Nanobody recognition of a bacterial NucS domain protein

Target, an endonuclease NucS domain-containing protein: MNKLESKIRDYLSDNLELIEKGLMLIKKEFPLENSHGAGGSIDILAKDKLGHYVVIEIKRSDQVARAALHELTKYTALLRSTKGIRRENIRTILLSTTWHELRVPFQEYCRVCEVPSEGFLMAVSEA

Starting binder, a nanobody (VHH): EVQLVESGGGLVQAGGSLRLSCVASGIDVEDHMLAWYRQPPGNERDWVATIREDIKLYADSVKGRFTVSRDNAKNTLYLQMNSLEPEDTATYYCWDDDSAIWGQGTLVTVSS

Structure prediction before any mutation:
């Protein structure tokens, strides 16, 4: 993740109400360990007012759509397997500055995935 | 006292464009988290777009077509709506999250 994208993650983690009112931060860069090697970290892990775990991922500018969706799949699977969180208590939000190549793959992902997923267009202006 | 006043609504044909304005008083739009919502006839208010500092977020239904912006000198929030569809027909409201104040709304009707 480049420096700008890291700053956006940090800003959003401090300002979760921009994404959804009532979100409470659990941890930014939440580590997920895998006993078989391939771990990772969730950009932002939060909890909503109903107690659901909300996986928030920011699609990187150098990342193709398939790779971003694979990370979502991996992280939800690891939350279920290593932390014992039921799928009914997980949902995902994907934030991206571009959607033209992501829209169709994300729609298909949402049709087949086991957890609710939403995608938001994010724009960052110079200030 | 915080007031938000929307304008710019009207009747437009599908495929057309409109720009909505929300003039604020009692706050500085530069410093607040502001949003647009819309209420289609007979339905609940739906979130459309939010702006805070350098970040703008858009609902899936409007991404790529709508742009939220502001002019700090005029203390005004804008919603540029392009490629309008009949499903965009709604009363559009300006919302200031920090003060929990709604505007009075402006009606947008998109005919086919």
């Amino acid at each position: 993740m480049n420096k700008l994208e890291s700053k956006i993650r940090d800003y959003l983690s401090d300002n979760l109400e921009l994404i959804e009112k009532g979100l409470m931060l659990i941890k930014k860069e939440f580590p997920l360990e895998n006993s078989h090697g391939a771990g990772g970290s969730i950009d932002i892990l939060a909890k909503d007012k109903l107690g659901h775990y909300v996986v928030i991922e920011i699609k990187r500018s150098d990342q193709v759509a398939r790779a971003a969706l694979h990370e979502l799949t991996k992280y939800t699977a690891l939350l279920r397997s290593t932390k014992g969180i039921r799928r009914e208590n997980i949902r995902t939000i994907l934030l991206s500055t571009t959607w033209h190549e992501l829209r169709v793959p994300f729609q298909e992902y949402c049709r087949v995935c086991e957890v609710p997923s939403e995608g938001f267009l994010m724009a960052v202006s110079e200030a | 006292e915080v007031q938000l006043v929307e304008s710019g609504g009207g009747l437009v044909q599908a495929g057309g464009s409109l720009r909505l304005s929300c003039v604020a008083s009692g706050i500085d739009v530069e410093d607040h988290m502001l949003a647009w919502y819309r209420q289609p006839p007979g339905n609940e208010r739906d979130w459309v777009a939010t702006i805070r500092e350098d970040i703008k977020l858009y609902a899936d239904s409007v991404k790529g077509r709508f742009t939220v912006s502001r002019d700090n000198a005029k203390n005004t929030l804008y919603l540029q709506m392009n490629s309008l569809e009949p499903e965009d027909t709604a009363t559009y409201y300006c919302w200031d999250d920090d003060s929990a104040i709604w505007g009075q709304g402006t009606l947008v009707t998109v005919s086919s």

Every structure and outcome described here is a computational prediction, and none is a measurement of binding. Residues are numbered sequentially along each chain, without an antibody numbering scheme.

The site combines a helical surface of the target, including Y11, E17, L18 and I19, with a neighboring strand that runs from E118 to V124. In the starting design, CDR2 lies along this strand, and binder D54, K56 and Y58 form main-chain hydrogen bonds with target S125, A123 and L121, respectively. The intervening binder residues, I55 and L57, face hydrophobic side chains of the helices and strand. Binder R52 and D97 form salt bridges with target E17 and K21. Each mutant is made from the current lead and compared with it, beginning with the starting design.

1. I55M/L57D scores below the starting design. In the lead, binder I55 rests against target Y11, L18 and V124, and L57 against L18, I19 and M122. The mutant cannot be placed reliably on the target, so its own contacts are unknown. Putting a carboxylate among nonpolar side chains is the likelier fault, although the flexible methionine may also contribute.

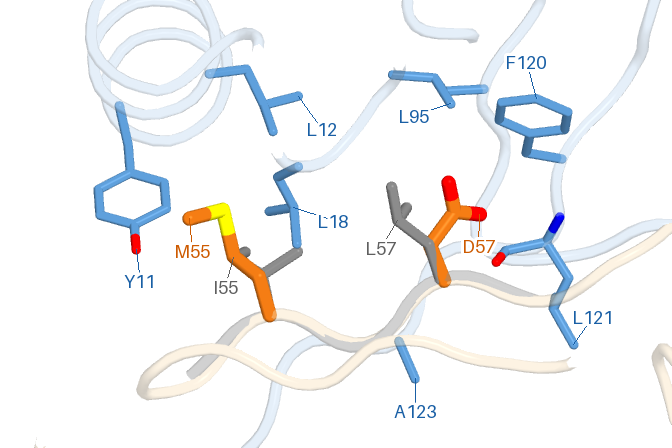
I55M/L57D, superposed on the earlier pose near target Y11, L18 and L121, with old side chains in gray, new ones in orange and target residues in blue. Dashes in these pictures mark polar contacts in a single prediction; the description keeps to bonds found in a majority of the models.

2. D97L is inferior by the score. Binder D97, in CDR3, pairs with the positive charge of target K21, a salt bridge that leucine cannot form. No dependable pose emerges. Because this is a single mutation, it suggests that the charge pair helps to position the nanobody and that nonpolar bulk is a poor substitute.

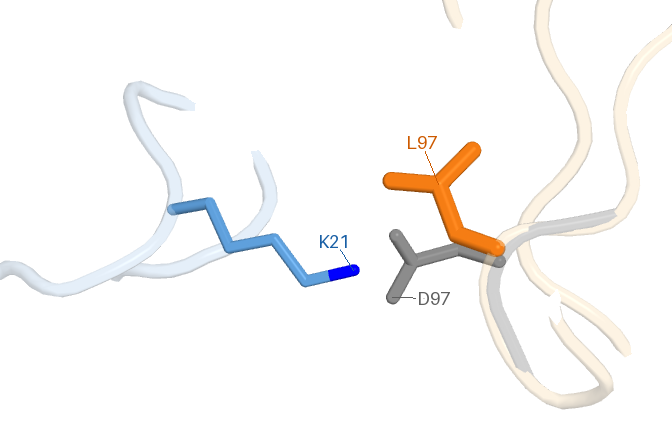
D97L, overlaid on the earlier pose, beside target K21.

3. I55A/L57N also scores below the current lead. Alanine removes most of the side chain that meets target Y11 and V124, while asparagine brings a polar amide to the surface formed by I19 and M122. The binding mode becomes uncertain. Loss of hydrophobic packing is a reasonable explanation, but it cannot be apportioned between the two positions.

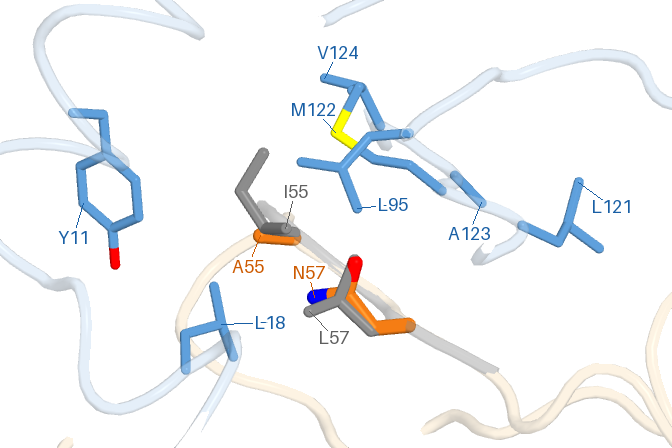
I55A/L57N, superposed on the earlier pose, with target Y11, L18, M122 and V124.

4. Y58D is inferior to the lead by the score. Binder Y58 both hydrogen bonds to target L121 through its main chain and packs against that residue. Aspartate has the same main-chain groups, yet the mutant finds no convincing pose. The side chain therefore seems to matter, and a short, charged one probably covers the leucine poorly.

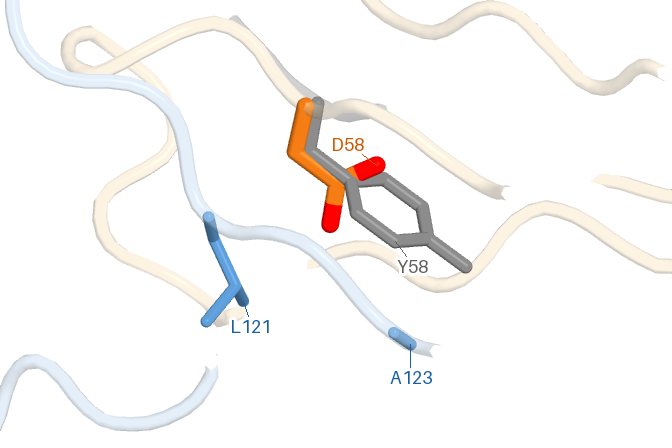
Y58D next to target L121 and A123.

5. E53R/L57W scores below the current lead. Binder E53 leans on target Y11 and hydrogen bonds to it; arginine reverses its charge, right beside binder R52. Tryptophan keeps position 57 hydrophobic but needs far more room among target L18, I19 and M122. With the mutant's orientation unresolved, either charge or crowding could be responsible.

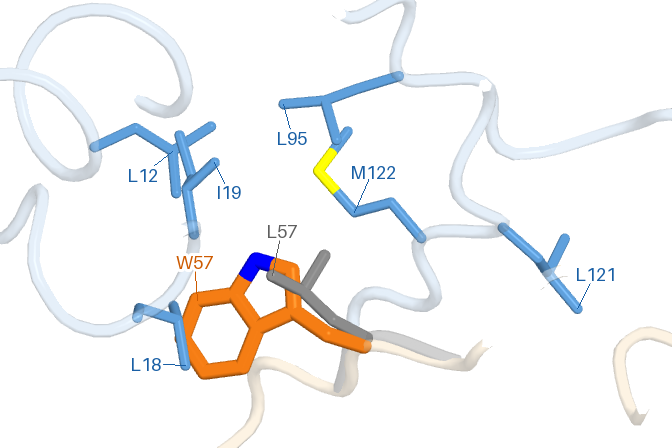
L57W, overlaid on the earlier pose, among target L18, I19 and M122.

6. R52I/E53M is inferior by the score. The two original residues supply a small polar network: binder R52 hydrogen bonds to target N15 and pairs with E17, while E53 hydrogen bonds to Y11. The nonpolar replacements are ill equipped to maintain it, and the complex is not modelled with confidence. This edge of the site appears to need some polar partners.

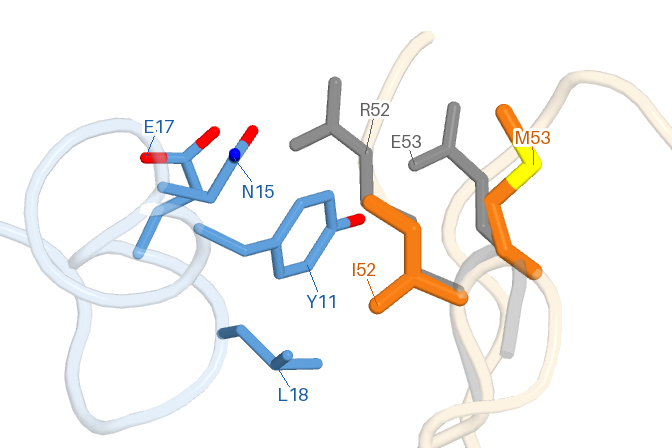
R52I/E53M, superposed on the earlier pose, facing target Y11, N15, E17 and L18.

7. R52K/D54W scores far above the starting design and becomes the current lead. Binder D54 touched only target S125. Tryptophan preserves that main-chain hydrogen bond and spreads across target K7, I8, Y11 and V124. In this model, binder K52 lies against target L18, without the arginine's bonds to N15 and E17. The large indole, covering a mostly nonpolar patch that aspartate left unused, is the more plausible source of the gain, but neither mutation is tested alone.

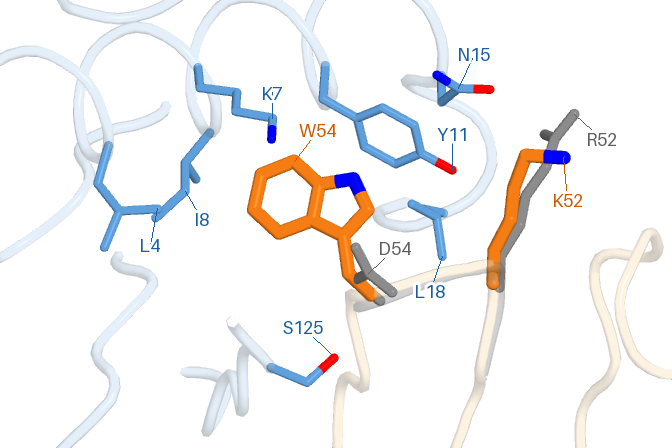
R52K/D54W with target K7, I8, Y11, L18 and S125.

8. L57W/Y58W scores far below the new lead. Two indoles now sit side by side on the binder strand, replacing the leucine that meets target L18, I19 and M122 and the tyrosine that covers L121. No reliable pose is obtained. A large ring apparently does not suit every hydrophobic position, and here the added bulk may hold the paired strands apart.

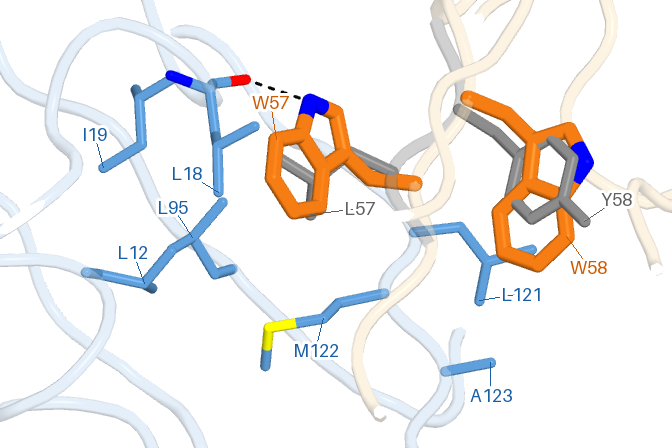
L57W/Y58W alongside target L18, I19, L121 and M122.

9. L57Q/Y58R is greatly inferior by the score. Glutamine offers an amide to target L18, I19 and M122, and arginine puts a charge where a ring lay on L121. The prediction does not settle on a trustworthy arrangement. Both mutations make a hydrophobic contact more polar, and either could account for the decline.

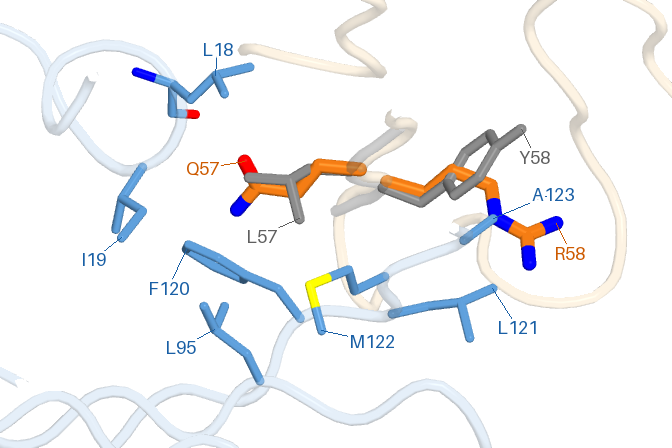
L57Q/Y58R, overlaid on the earlier pose, near target L18, I19, L121 and M122.

10. Y58R alone scores far below the current lead. Binder R58 retains both the main-chain hydrogen bond and the packing with target L121. The visible difference is at binder K63, which leaves target W99 and L121 and touches R103. A positive charge at position 58 may displace this nearby lysine. Whatever the mechanism, the arginine is enough to cause a large loss with L57 intact.

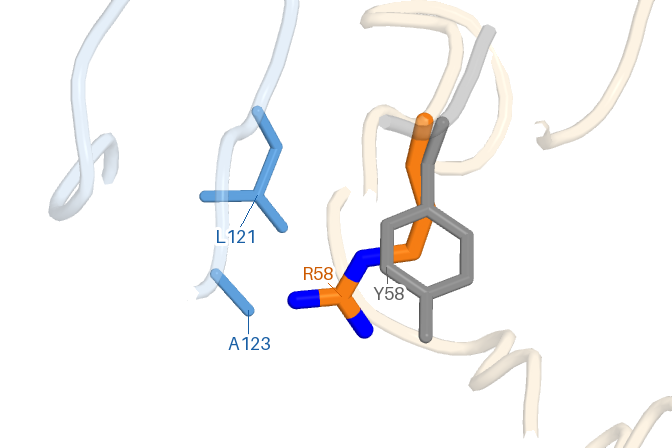
Y58R beside target L121 and A123.

11. M33N/L57G is much inferior to the lead by the score. Binder M33, in CDR1, lies against target E17 and L18, so both mutations take away nonpolar side chains that surround L18. Glycine also makes the binder strand more flexible. The mutant has no well-defined placement, consistent with a need to keep L18 covered, though the separate effects are unknown.

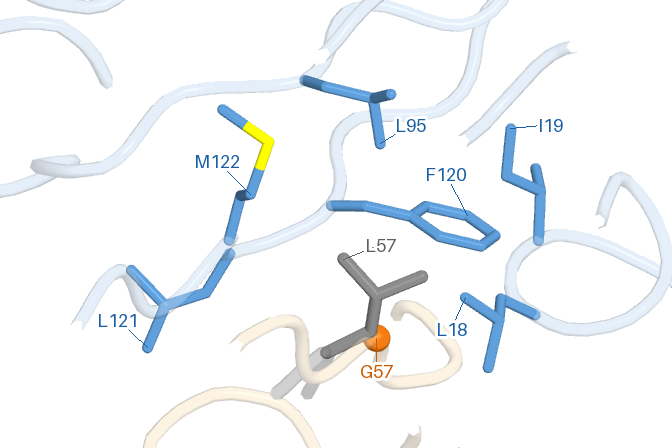
L57G with target L18, I19 and M122.

12. K56A scores above the current lead and is carried forward. Binder A56 keeps the main-chain hydrogen bond with target A123 and gives up the lysine's packing against it. The contacts alone do not explain the improvement. One possibility is that a long, charged side chain costs more to confine here than its packing returns.

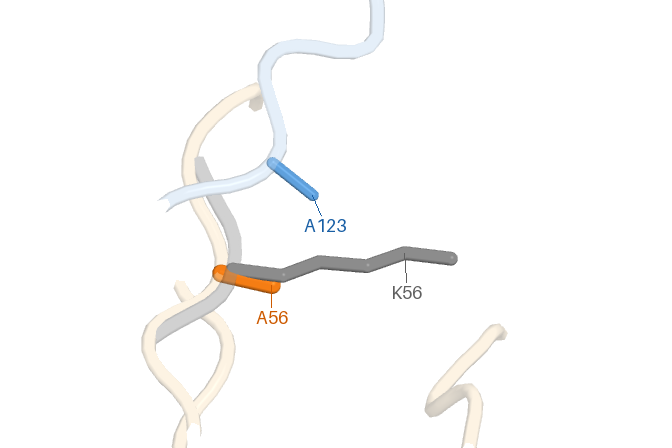
K56A opposite target A123.

13. K52V/E53T scores far below the lead. In the lead as now modelled, binder K52 hydrogen bonds to target N15 as well as touching L18. Valine packs against target Y11 and L18 but cannot make that bond. Threonine loses both the hydrogen bond and the packing of binder E53 with Y11, and has no persistent partner. The new nonpolar contact seems not to compensate for the lost polar ones.

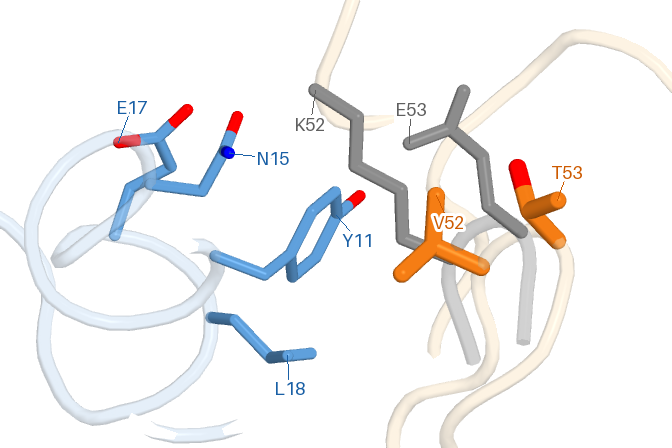
K52V/E53T facing target Y11, N15, E17 and L18.

14. I55W/A56N is inferior by a wide margin in the score. Binder I55 is by now enclosed by target I8, Y11, L18 and M122, probably leaving too little space for an indole. Asparagine could in principle keep the main-chain bond to target A123, but it is less favorable in a strand. The pose is too uncertain to distinguish these explanations.

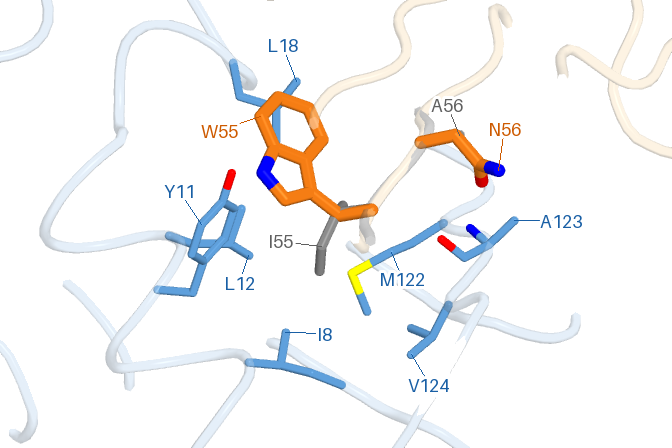
I55W/A56N, superposed on the earlier pose, with target I8, Y11, L18, M122 and A123.

15. K52I scores far below the current lead. Isoleucine still touches target L18, but the hydrogen bond to N15 disappears. This single mutation shows that position 52 can cause a large decline without any change to binder E53. Lysine and arginine can both reach N15 with a hydrogen-bond donor, which isoleucine and valine lack; branching close to the main chain may be a further handicap.

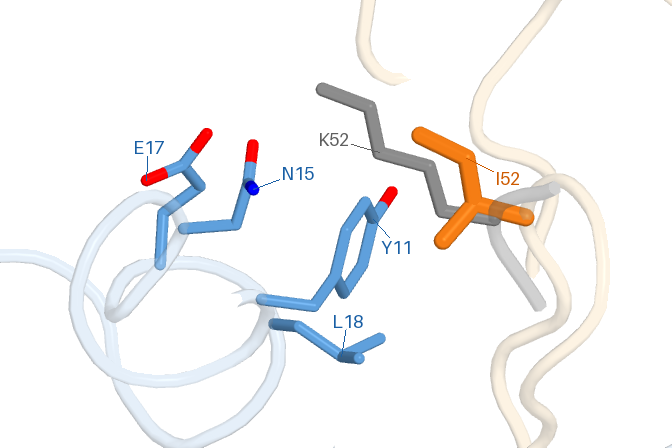
K52I near target N15, E17 and L18.

16. Y58H is superior by the score and becomes the current lead. Histidine maintains the main-chain bond and packing with target L121 and adds a hydrogen bond to that residue's backbone. Binder D60 also comes into contact with target G119 and hydrogen bonds to its backbone. A compact, largely neutral ring with polar nitrogens seems to suit this strand edge, combining coverage of the leucine with a closer polar fit.

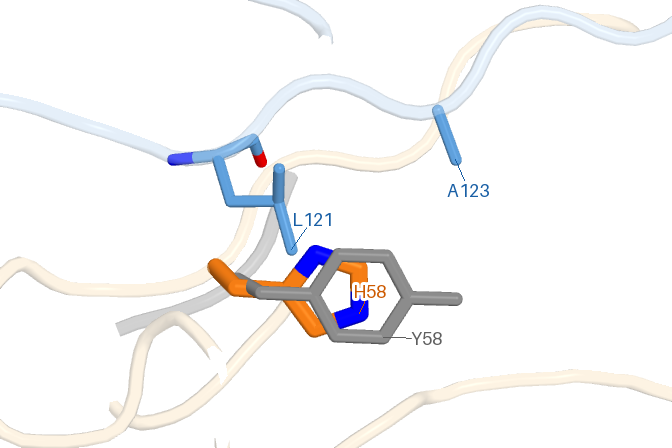
Y58H next to target L121 and A123.

17. I55L scores about level with the current lead and is not adopted. Leucine keeps contact with target Y11 and M122 and gains L12, while losing I8, L18 and V124. Binder W54 adds a hydrogen bond involving the backbone at target S125, and binder D60 touches target E118. The pocket apparently accepts either isomer, with the gains and losses roughly balancing.

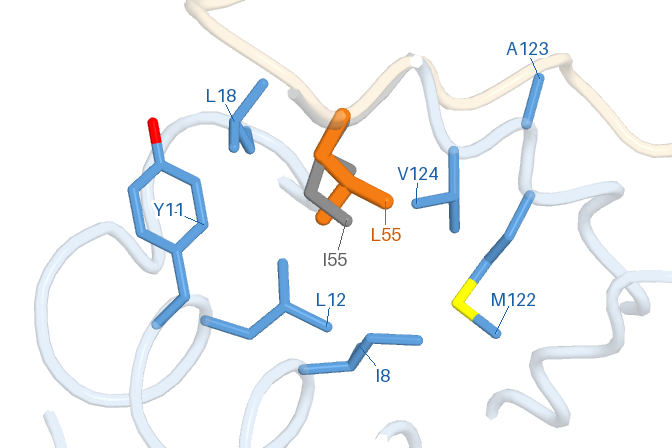
I55L among target I8, Y11, L12, L18, M122 and V124.

The best design overall is R52K/D54W/K56A/Y58H, which scores far above the starting nanobody and has a confidently predicted interface.

Final sequence: EVQLVESGGGLVQAGGSLRLSCVASGIDVEDHMLAWYRQPPGNERDWVATIKEWIALHADSVKGRFTVSRDNAKNTLYLQMNSLEPEDTATYYCWDDDSAIWGQGTLVTVSS

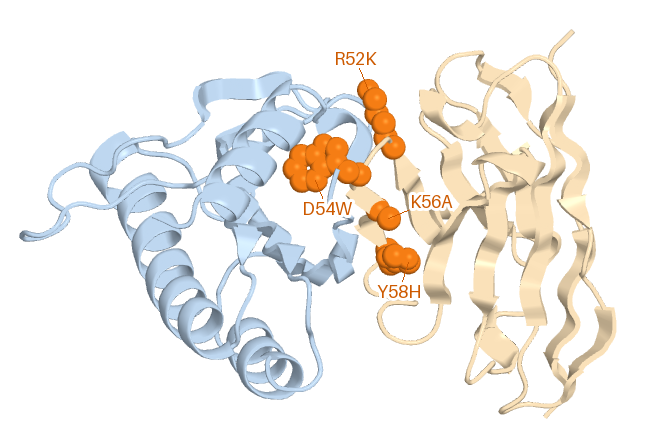
The final complex, with the target in pale blue, the binder in pale orange and side chains that differ from the start as orange spheres.

For this target, the predictions favor a CDR2 that pairs with the exposed strand, with binder positions 54, 56 and 58 bonded to the main chain of target S125, A123 and L121. Each takes a different side chain: tryptophan at 54 to cover target K7, I8, Y11 and V124, a small alanine at 56, and histidine at 58. Between them, medium-sized aliphatic residues fill the hydrophobic surface around target L18 and M122, with isoleucine or leucine at 55 and leucine at 57. Around this core, the favored design keeps binder K52 for target N15, E53 for Y11 and D97 for K21, while binder M33 and T50 cover target L18 and binder W47 covers F120.

The predictions argue against aspartate or arginine at binder position 58, and against trading the polar residues at 52 and 97 for branched nonpolar ones. Very small, polar or bulky residues at 55 and 57 also appear best avoided, as does replacing E53, although the evidence for these comes only from double mutants.